Q: The target is TusB, a sulfurtransferase complex subunit from Saccharospirillum. Its sequence: MAFLTLTQPPTPRQLALFHVWLTSEDRLLLREDARVMIWQPNPTEAQGYIRESDAQALGGERHPDWALINDADWVEMTQQQHPVVTW

The binder is a nanobody, starting from: QVQLQESGGGLVQAGGSLRLSCAASGSTSGINAMGWYRQAPGKQRELVAVIVAGKAVYADSVKGRFTISRDNAKNTVYLQMDSLRPEDTAVYYCNAELRGSGGNEYWGQGTQVTVSS

Predicted starting complex, target first:
Amino acid sequence: MAFLTLTQPPTPRQLALFHVWLTSEDRLLLREDARVMIWQPNPTEAQGYIRESDAQALGGERHPDWALINDADWVEMTQQQHPVVTW
Amino acid sequence: QVQLQESGGGLVQAGGSLRLSCAASGSTSGINAMGWYRQAPGKQRELVAVIVAGKAVYADSVKGRFTISRDNAKNTVYLQMDSLRPEDTAVYYCNAELRGSGGNEYWGQGTQVTVSS
């Protein structure tokens, strides 16, 4: 299971790469400039997440594809033995 | 900038094996993904394999026959091609995708693989 942190909205080419590389067993966390994706459906097969603090800072509305995680969830997910990638 | 140099292509009989190498040089610290694509005459370039952080994905046509691996210390990606078939004949291109946005991708010049029957 891969854990991908996305820091900017993906280009069309990056999204094509994510389409083949990410599966429904993988996780995608929105951070930084990528948080703007929270108002649109998840364009990938991965399980989508945003930190609770980030969602609150953005006004609380989000597309249902993006689940909230807290700091404890985030630590647990990044400590699981699977590739952790920041993009 | 990043430069990619493929090697290991050639002529091989069906059922044989080849190992392709692609060495990356230049500003390589930001490379998130490396992979192999191929293009047969008259066809579109297609993905063969890609590896990100040790996780590999393969085209269905090569699963079980090809293996991608990456040596981060040498900035080199490999494609082990076993049980080669004539339909694997193509120019094979190494590709690297850098972290970030804005088209940070690089391609090698390609290496010819020819599989005779």

What site does it cover?

A: A helical stretch of the target bearing R13, Q14, L17, V20 and W21, the terminal strand V85 to W87, and loop residues such as Q8, D26 and P83. Numbering is sequential along each chain, not by an antibody scheme. All structures and outcomes here are computed, not measured.

Q: With the binder replacements N32→K/V52→Y/S101→L/E105→A, is binding tightened or loosened?

A: Greatly loosened, by the look of the prediction. Originally, N32 hydrogen-bonds to the target's T86 backbone, V52 nestles against its W21, V85 and W87, S101 hydrogen-bonds to its Q8, and E105 forms a salt bridge with its R13. The variant cannot be placed reliably, and no single replacement can be blamed.

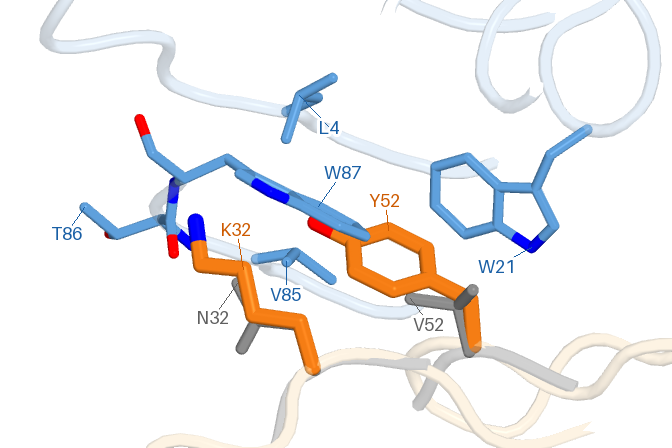
V52→Y and N32→K overlaid on the earlier pose, with old side chains gray, new ones orange and target residues, including W21 and W87, blue. Each close-up shows one of several predicted models, with close polar atoms joined by dashes; the text goes by what most predictions agree on, which may be fewer bonds.

Q: Is R99→Y bad news for binding?

A: Yes, predicted binding suffers. R99, in CDR3, lies against target W87. Tyrosine keeps that contact and also reaches target T86, so the contacts don't explain the decline.

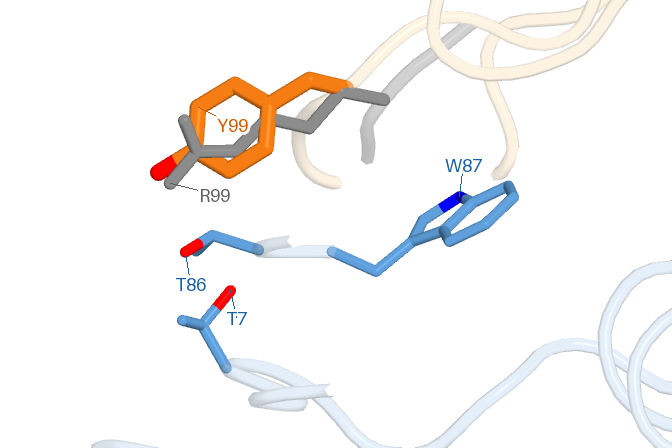
R99→Y with target T7, T86 and W87.

Q: Does N32→S/A53→G/V57→P/G100→S compromise binding relative to the running best?

A: Yes, it is predicted to compromise it severely. Besides N32's hydrogen bond, the starting binder has A53 grazing target P83 and V85, V57 against target V20 and W21, and G100's backbone bonded to target Q14. No dependable arrangement emerges afterward. Exchanges involving glycine and proline may alter the backbone's shape, though none is isolated here.

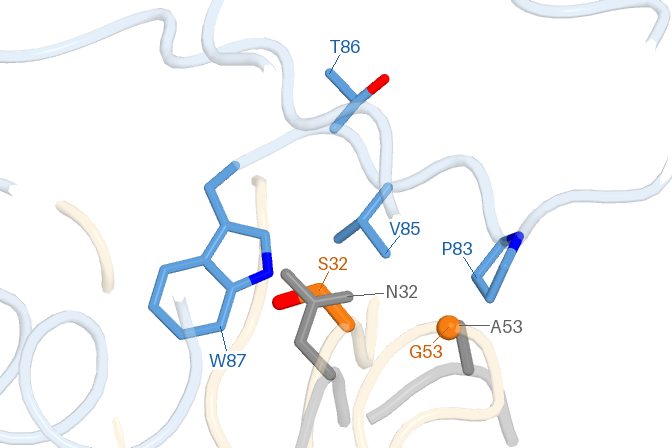
N32→S and A53→G with target P83, V85, T86 and W87.

Q: With V52→I, does the binder become less sticky toward the target?

A: No, it is predicted to become stickier, and this is now the running best. At this CDR2 position, both side chains meet target W21, V85 and W87. Isoleucine keeps valine's branch near the backbone and adds a carbon, which probably fills this hydrophobic patch better, even though binder A33 loses contact with target W87.

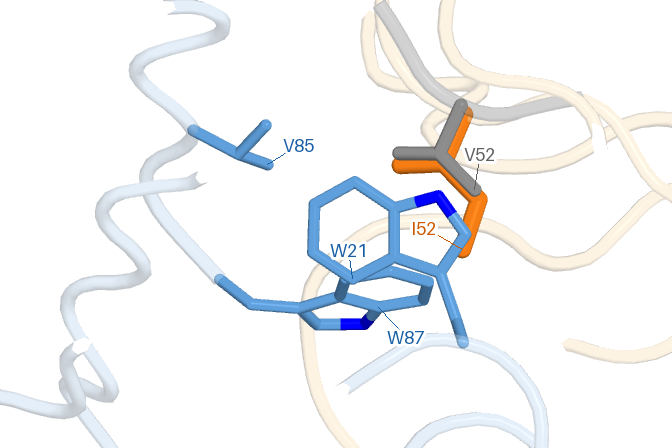
V52→I with target W21, V85 and W87.

Q: Does S101→Y compromise recognition of the target?

A: No, predicted recognition is essentially unaffected, and S101 stays. Serine hydrogen-bonds to target Q8, whereas tyrosine only brushes it, and binder G100 loses its backbone bond to target Q14. These CDR3 bonds seem to contribute little.

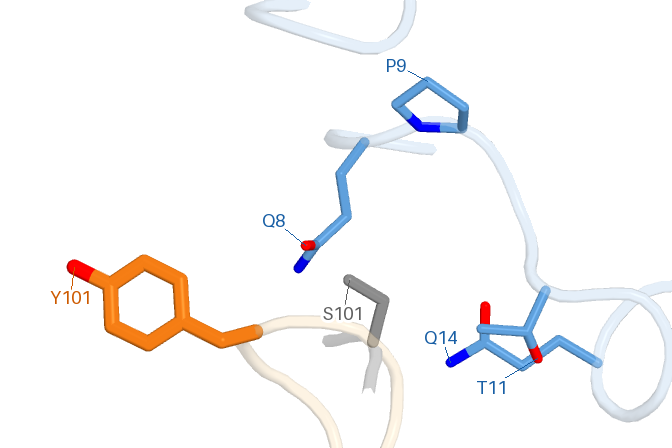
S101→Y with target Q8, P9, T11 and Q14.

Q: What happens to binding if we go with I52→V/N95→R/E97→D/G102→R?

A: Predicted binding gets much weaker. Beforehand, N95 hydrogen-bonds to target R13 and G102 skims target T11, while E97 pairs with the target's R13, bonds to its Q14 and touches its L17 and W87. The variant has no trustworthy placement. It undoes the isoleucine gain, and adding positive charge near R13 while shortening its acidic partner may also hurt.

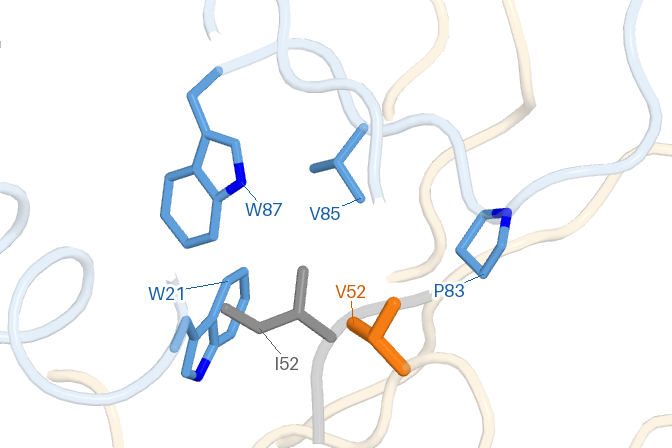
I52→V with target W21, P83, V85 and W87.

Q: With V50→T/K55→G/N95→M/G100→F, is binding tightened or loosened?

A: Sharply loosened, according to the prediction. K55, in CDR2, forms a salt bridge with target D26, makes backbone hydrogen bonds with target W21, and rests against W21 and target P83. Glycine removes that side chain. The other replacements affect V50's faint contact with target L17 and V20, and the bonds from N95 and G100 to target R13 and Q14. Without a reliable complex, the cause stays open.

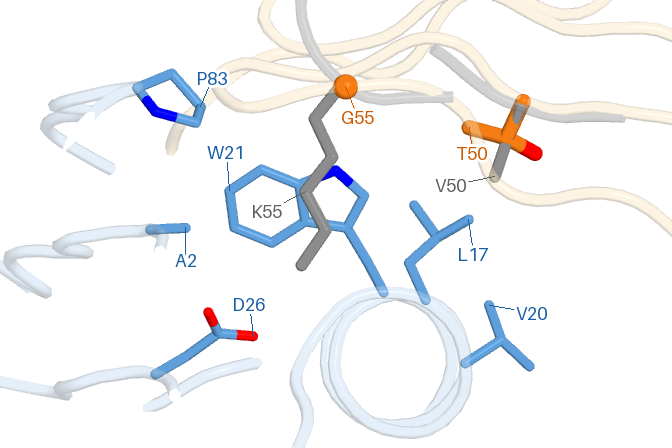
K55→G and V50→T overlaid on the earlier pose, with target L17, V20, W21 and D26.

Q: Is K55→Y alone bad news for binding?

A: Yes, predicted binding suffers badly. The variant finds no convincing position on the target. Tyrosine is bulky and neutral, so it cannot reproduce lysine's salt bridge with target D26; either shape or charge could be responsible.

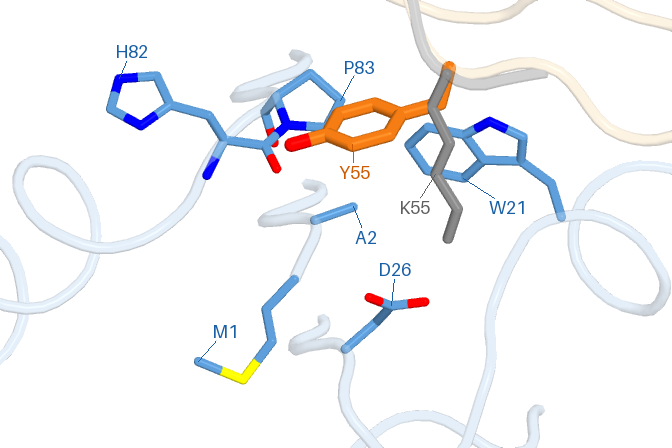
K55→Y overlaid on the earlier pose, with target W21, D26 and P83.

Q: Does K55→M compromise binding relative to the running best?

A: Yes, the predicted loss is large. Again the new contacts cannot be read with confidence. Methionine is long and flexible like lysine but lacks its charged, hydrogen-donating tip. That suggests the tip's interactions with target D26 and the W21 backbone are what matter.

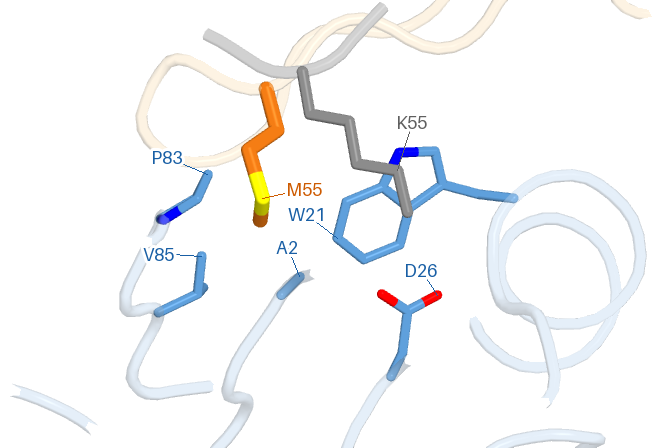
K55→M with target W21, D26 and P83.

Q: With N32→W/K55→L/E97→F/S101→Y, does the binder become less sticky?

A: Yes, far less sticky in the prediction. In the running best, N32 touches target W87, S101 bonds to target Q8, and K55 and E97 pair with target D26 and R13. The variant settles nowhere reliably. Trading those charges for hydrophobic groups is a plausible cause, though this trial cannot separate the replacements.

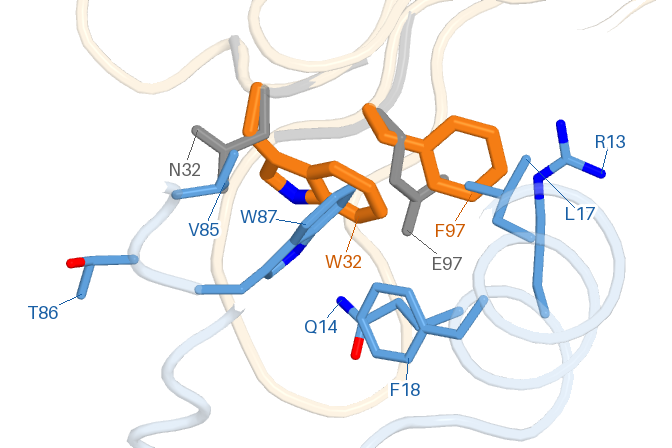
N32→W and E97→F overlaid on the earlier pose, with target R13, Q14, L17 and W87.

Q: What happens to binding with I52→M?

A: It is expected to get weaker. Methionine meets target W21, V85 and W87 just as isoleucine does. Binder A33 regains target W87, while binder E97 loses target L17. A flexible, unbranched chain may fit this patch less snugly.

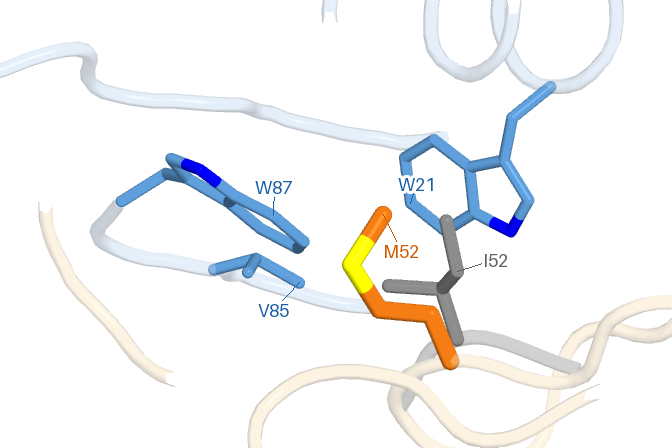
I52→M with target W21, V85 and W87.

Q: And with I52→L, is binding tightened or loosened?

A: Loosened, as modelled. Leucine keeps both target tryptophans and adds a backbone hydrogen bond to W21, but no longer reaches target V85. Binder E97 also loses target L17, and binder G100 its bond to target Q14. Since leucine and isoleucine are the same size, the position of the branch probably matters.

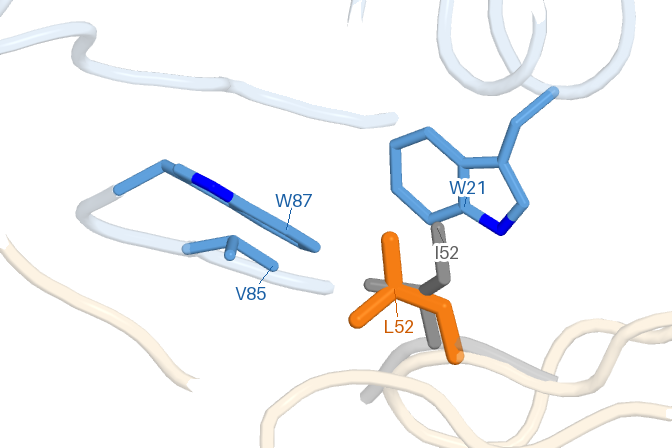
I52→L with target W21, V85 and W87.

Q: Is K55→R bad news for binding?

A: No, good news: predicted binding rises greatly, and R55 joins I52 in the running best. Arginine preserves the salt bridge with target D26 and the hydrogen bonds and packing with target W21. Contact with target P83 drops away, while binder I52 gains a backbone bond to W21. Arginine's longer reach and broader charged group may engage this spot better, which fits the poor showing of neutral replacements.

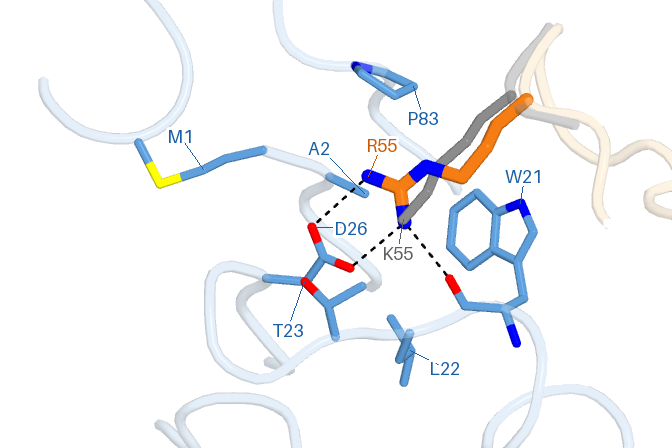
K55→R with target W21, L22, T23, D26 and P83.

Q: Does N32→L compromise binding relative to the running best?

A: Yes, it compromises predicted binding. Leucine at this CDR1 position still leans on target W87, but cannot make asparagine's hydrogen bond to the target's T86 backbone. Binder R99 also slips off W87. Those losses may account for the decline.

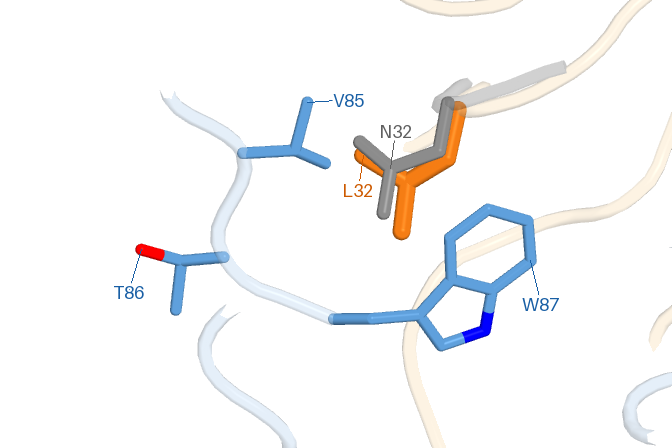
N32→L with target V85, T86 and W87.

Q: Does G103→Y compromise binding?

A: No, its predicted binding roughly matches the running best, which stays as it is. Neither residue at this CDR3 position makes lasting contact with the target. Elsewhere, binder E97 gains packing against target R13, and binder G100 loses its bond to target Q14.

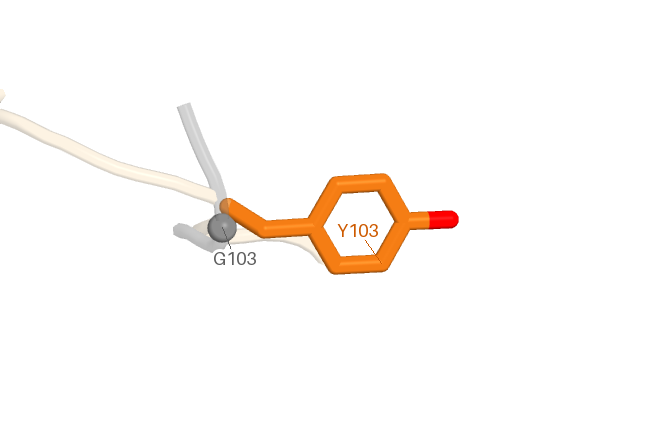
G103→Y, with no target residue close enough to be drawn.

Q: With N32→L/V57→G/S101→D/G103→Y, does the binder become less sticky?

A: No, it is predicted to become stickier, and all four replacements enter the running best. Locally, contacts are lost: L32 keeps target W87 without the T86 bond, G57 only grazes target V20 and W21, and D101 gives up the bonds to target Q8. Y103 makes no steady contact. Binder I52 also loses its backbone bond to W21, and binder E97 and R99 leave target L17 and W87, respectively.

However, binder L47 now meets target L17, and binder V50 meets target L17 and W21. Removing valine's side chain might let this hydrophobic face settle against the helix. That is only an inference: N32→L alone hurts, G103→Y alone is neutral, and the other two are never isolated.

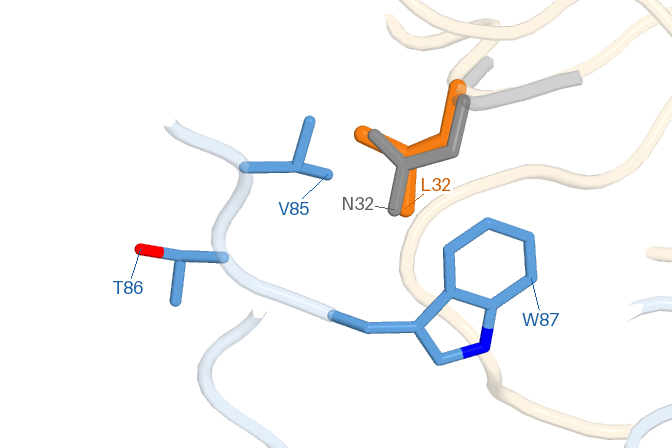
N32→L with target V85, T86 and W87.

Q: Does G57→Y compromise recognition of the target?

A: Yes, predicted recognition is heavily compromised. Tyrosine makes firmer contact with target V20 than glycine does, and binder R99 gains a hydrogen bond to the target's T86 backbone. But framework residue L47 loses target L17 and V20, and binder V50 loses target W21. The large CDR2 ring probably props the helix away from that face.

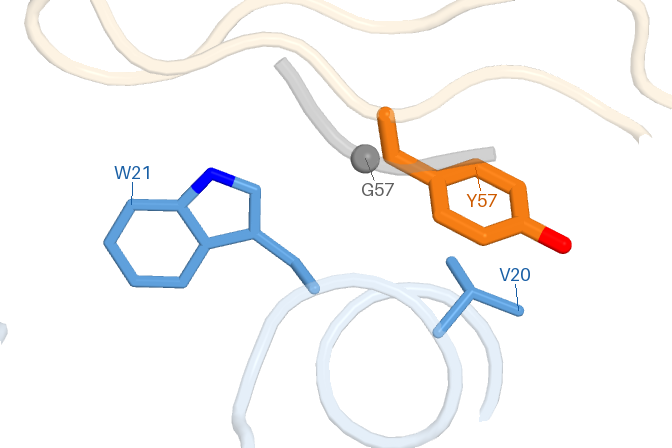
G57→Y with target V20 and W21.

Q: Which design is best overall?

A: The one carrying N32→L/V52→I/K55→R/V57→G/S101→D/G103→Y. It is predicted to bind far better than the start, with a confidently modelled interface. Its sequence: QVQLQESGGGLVQAGGSLRLSCAASGSTSGILAMGWYRQAPGKQRELVAVIIAGRAGYADSVKGRFTISRDNAKNTVYLQMDSLRPEDTAVYYCNAELRGDGYNEYWGQGTQVTVSS

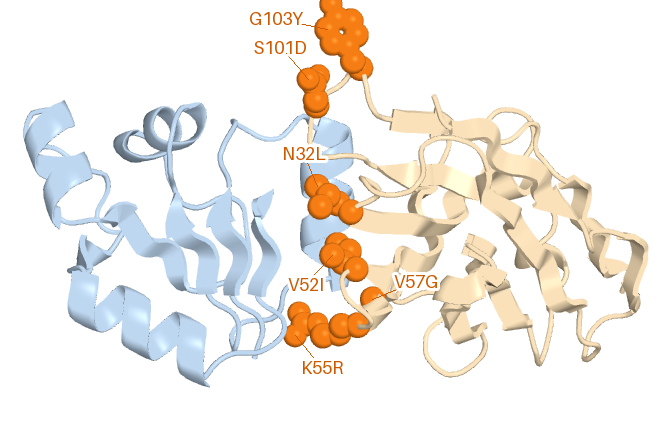
The whole final complex, with the target pale blue, the binder pale orange and side chains that differ from the start as orange spheres.

Q: What does this target want from a binder?

A: The predictions most clearly favor a positive charge at binder position 55, preferably arginine, facing target D26 and W21. At position 52 they favor isoleucine against target W21, V85 and W87, ahead of valine, leucine or methionine.

They also appear to favor close contact between binder L47 and V50 and the target's L17, V20 and W21, with a small residue at 57 leaving room. In the best model, binder E97 and E105 form salt bridges with target R13, binder Y37 hydrogen-bonds to it, and binder L32 and A33 cover target W87. No single replacement tests the R13 cluster, so its importance is less certain. Positions 101 and 103 seem tolerant.

The predictions argue against neutral side chains at 55, a bulky ring at 57, tyrosine at 99, and leucine at 32 without its accompanying replacements.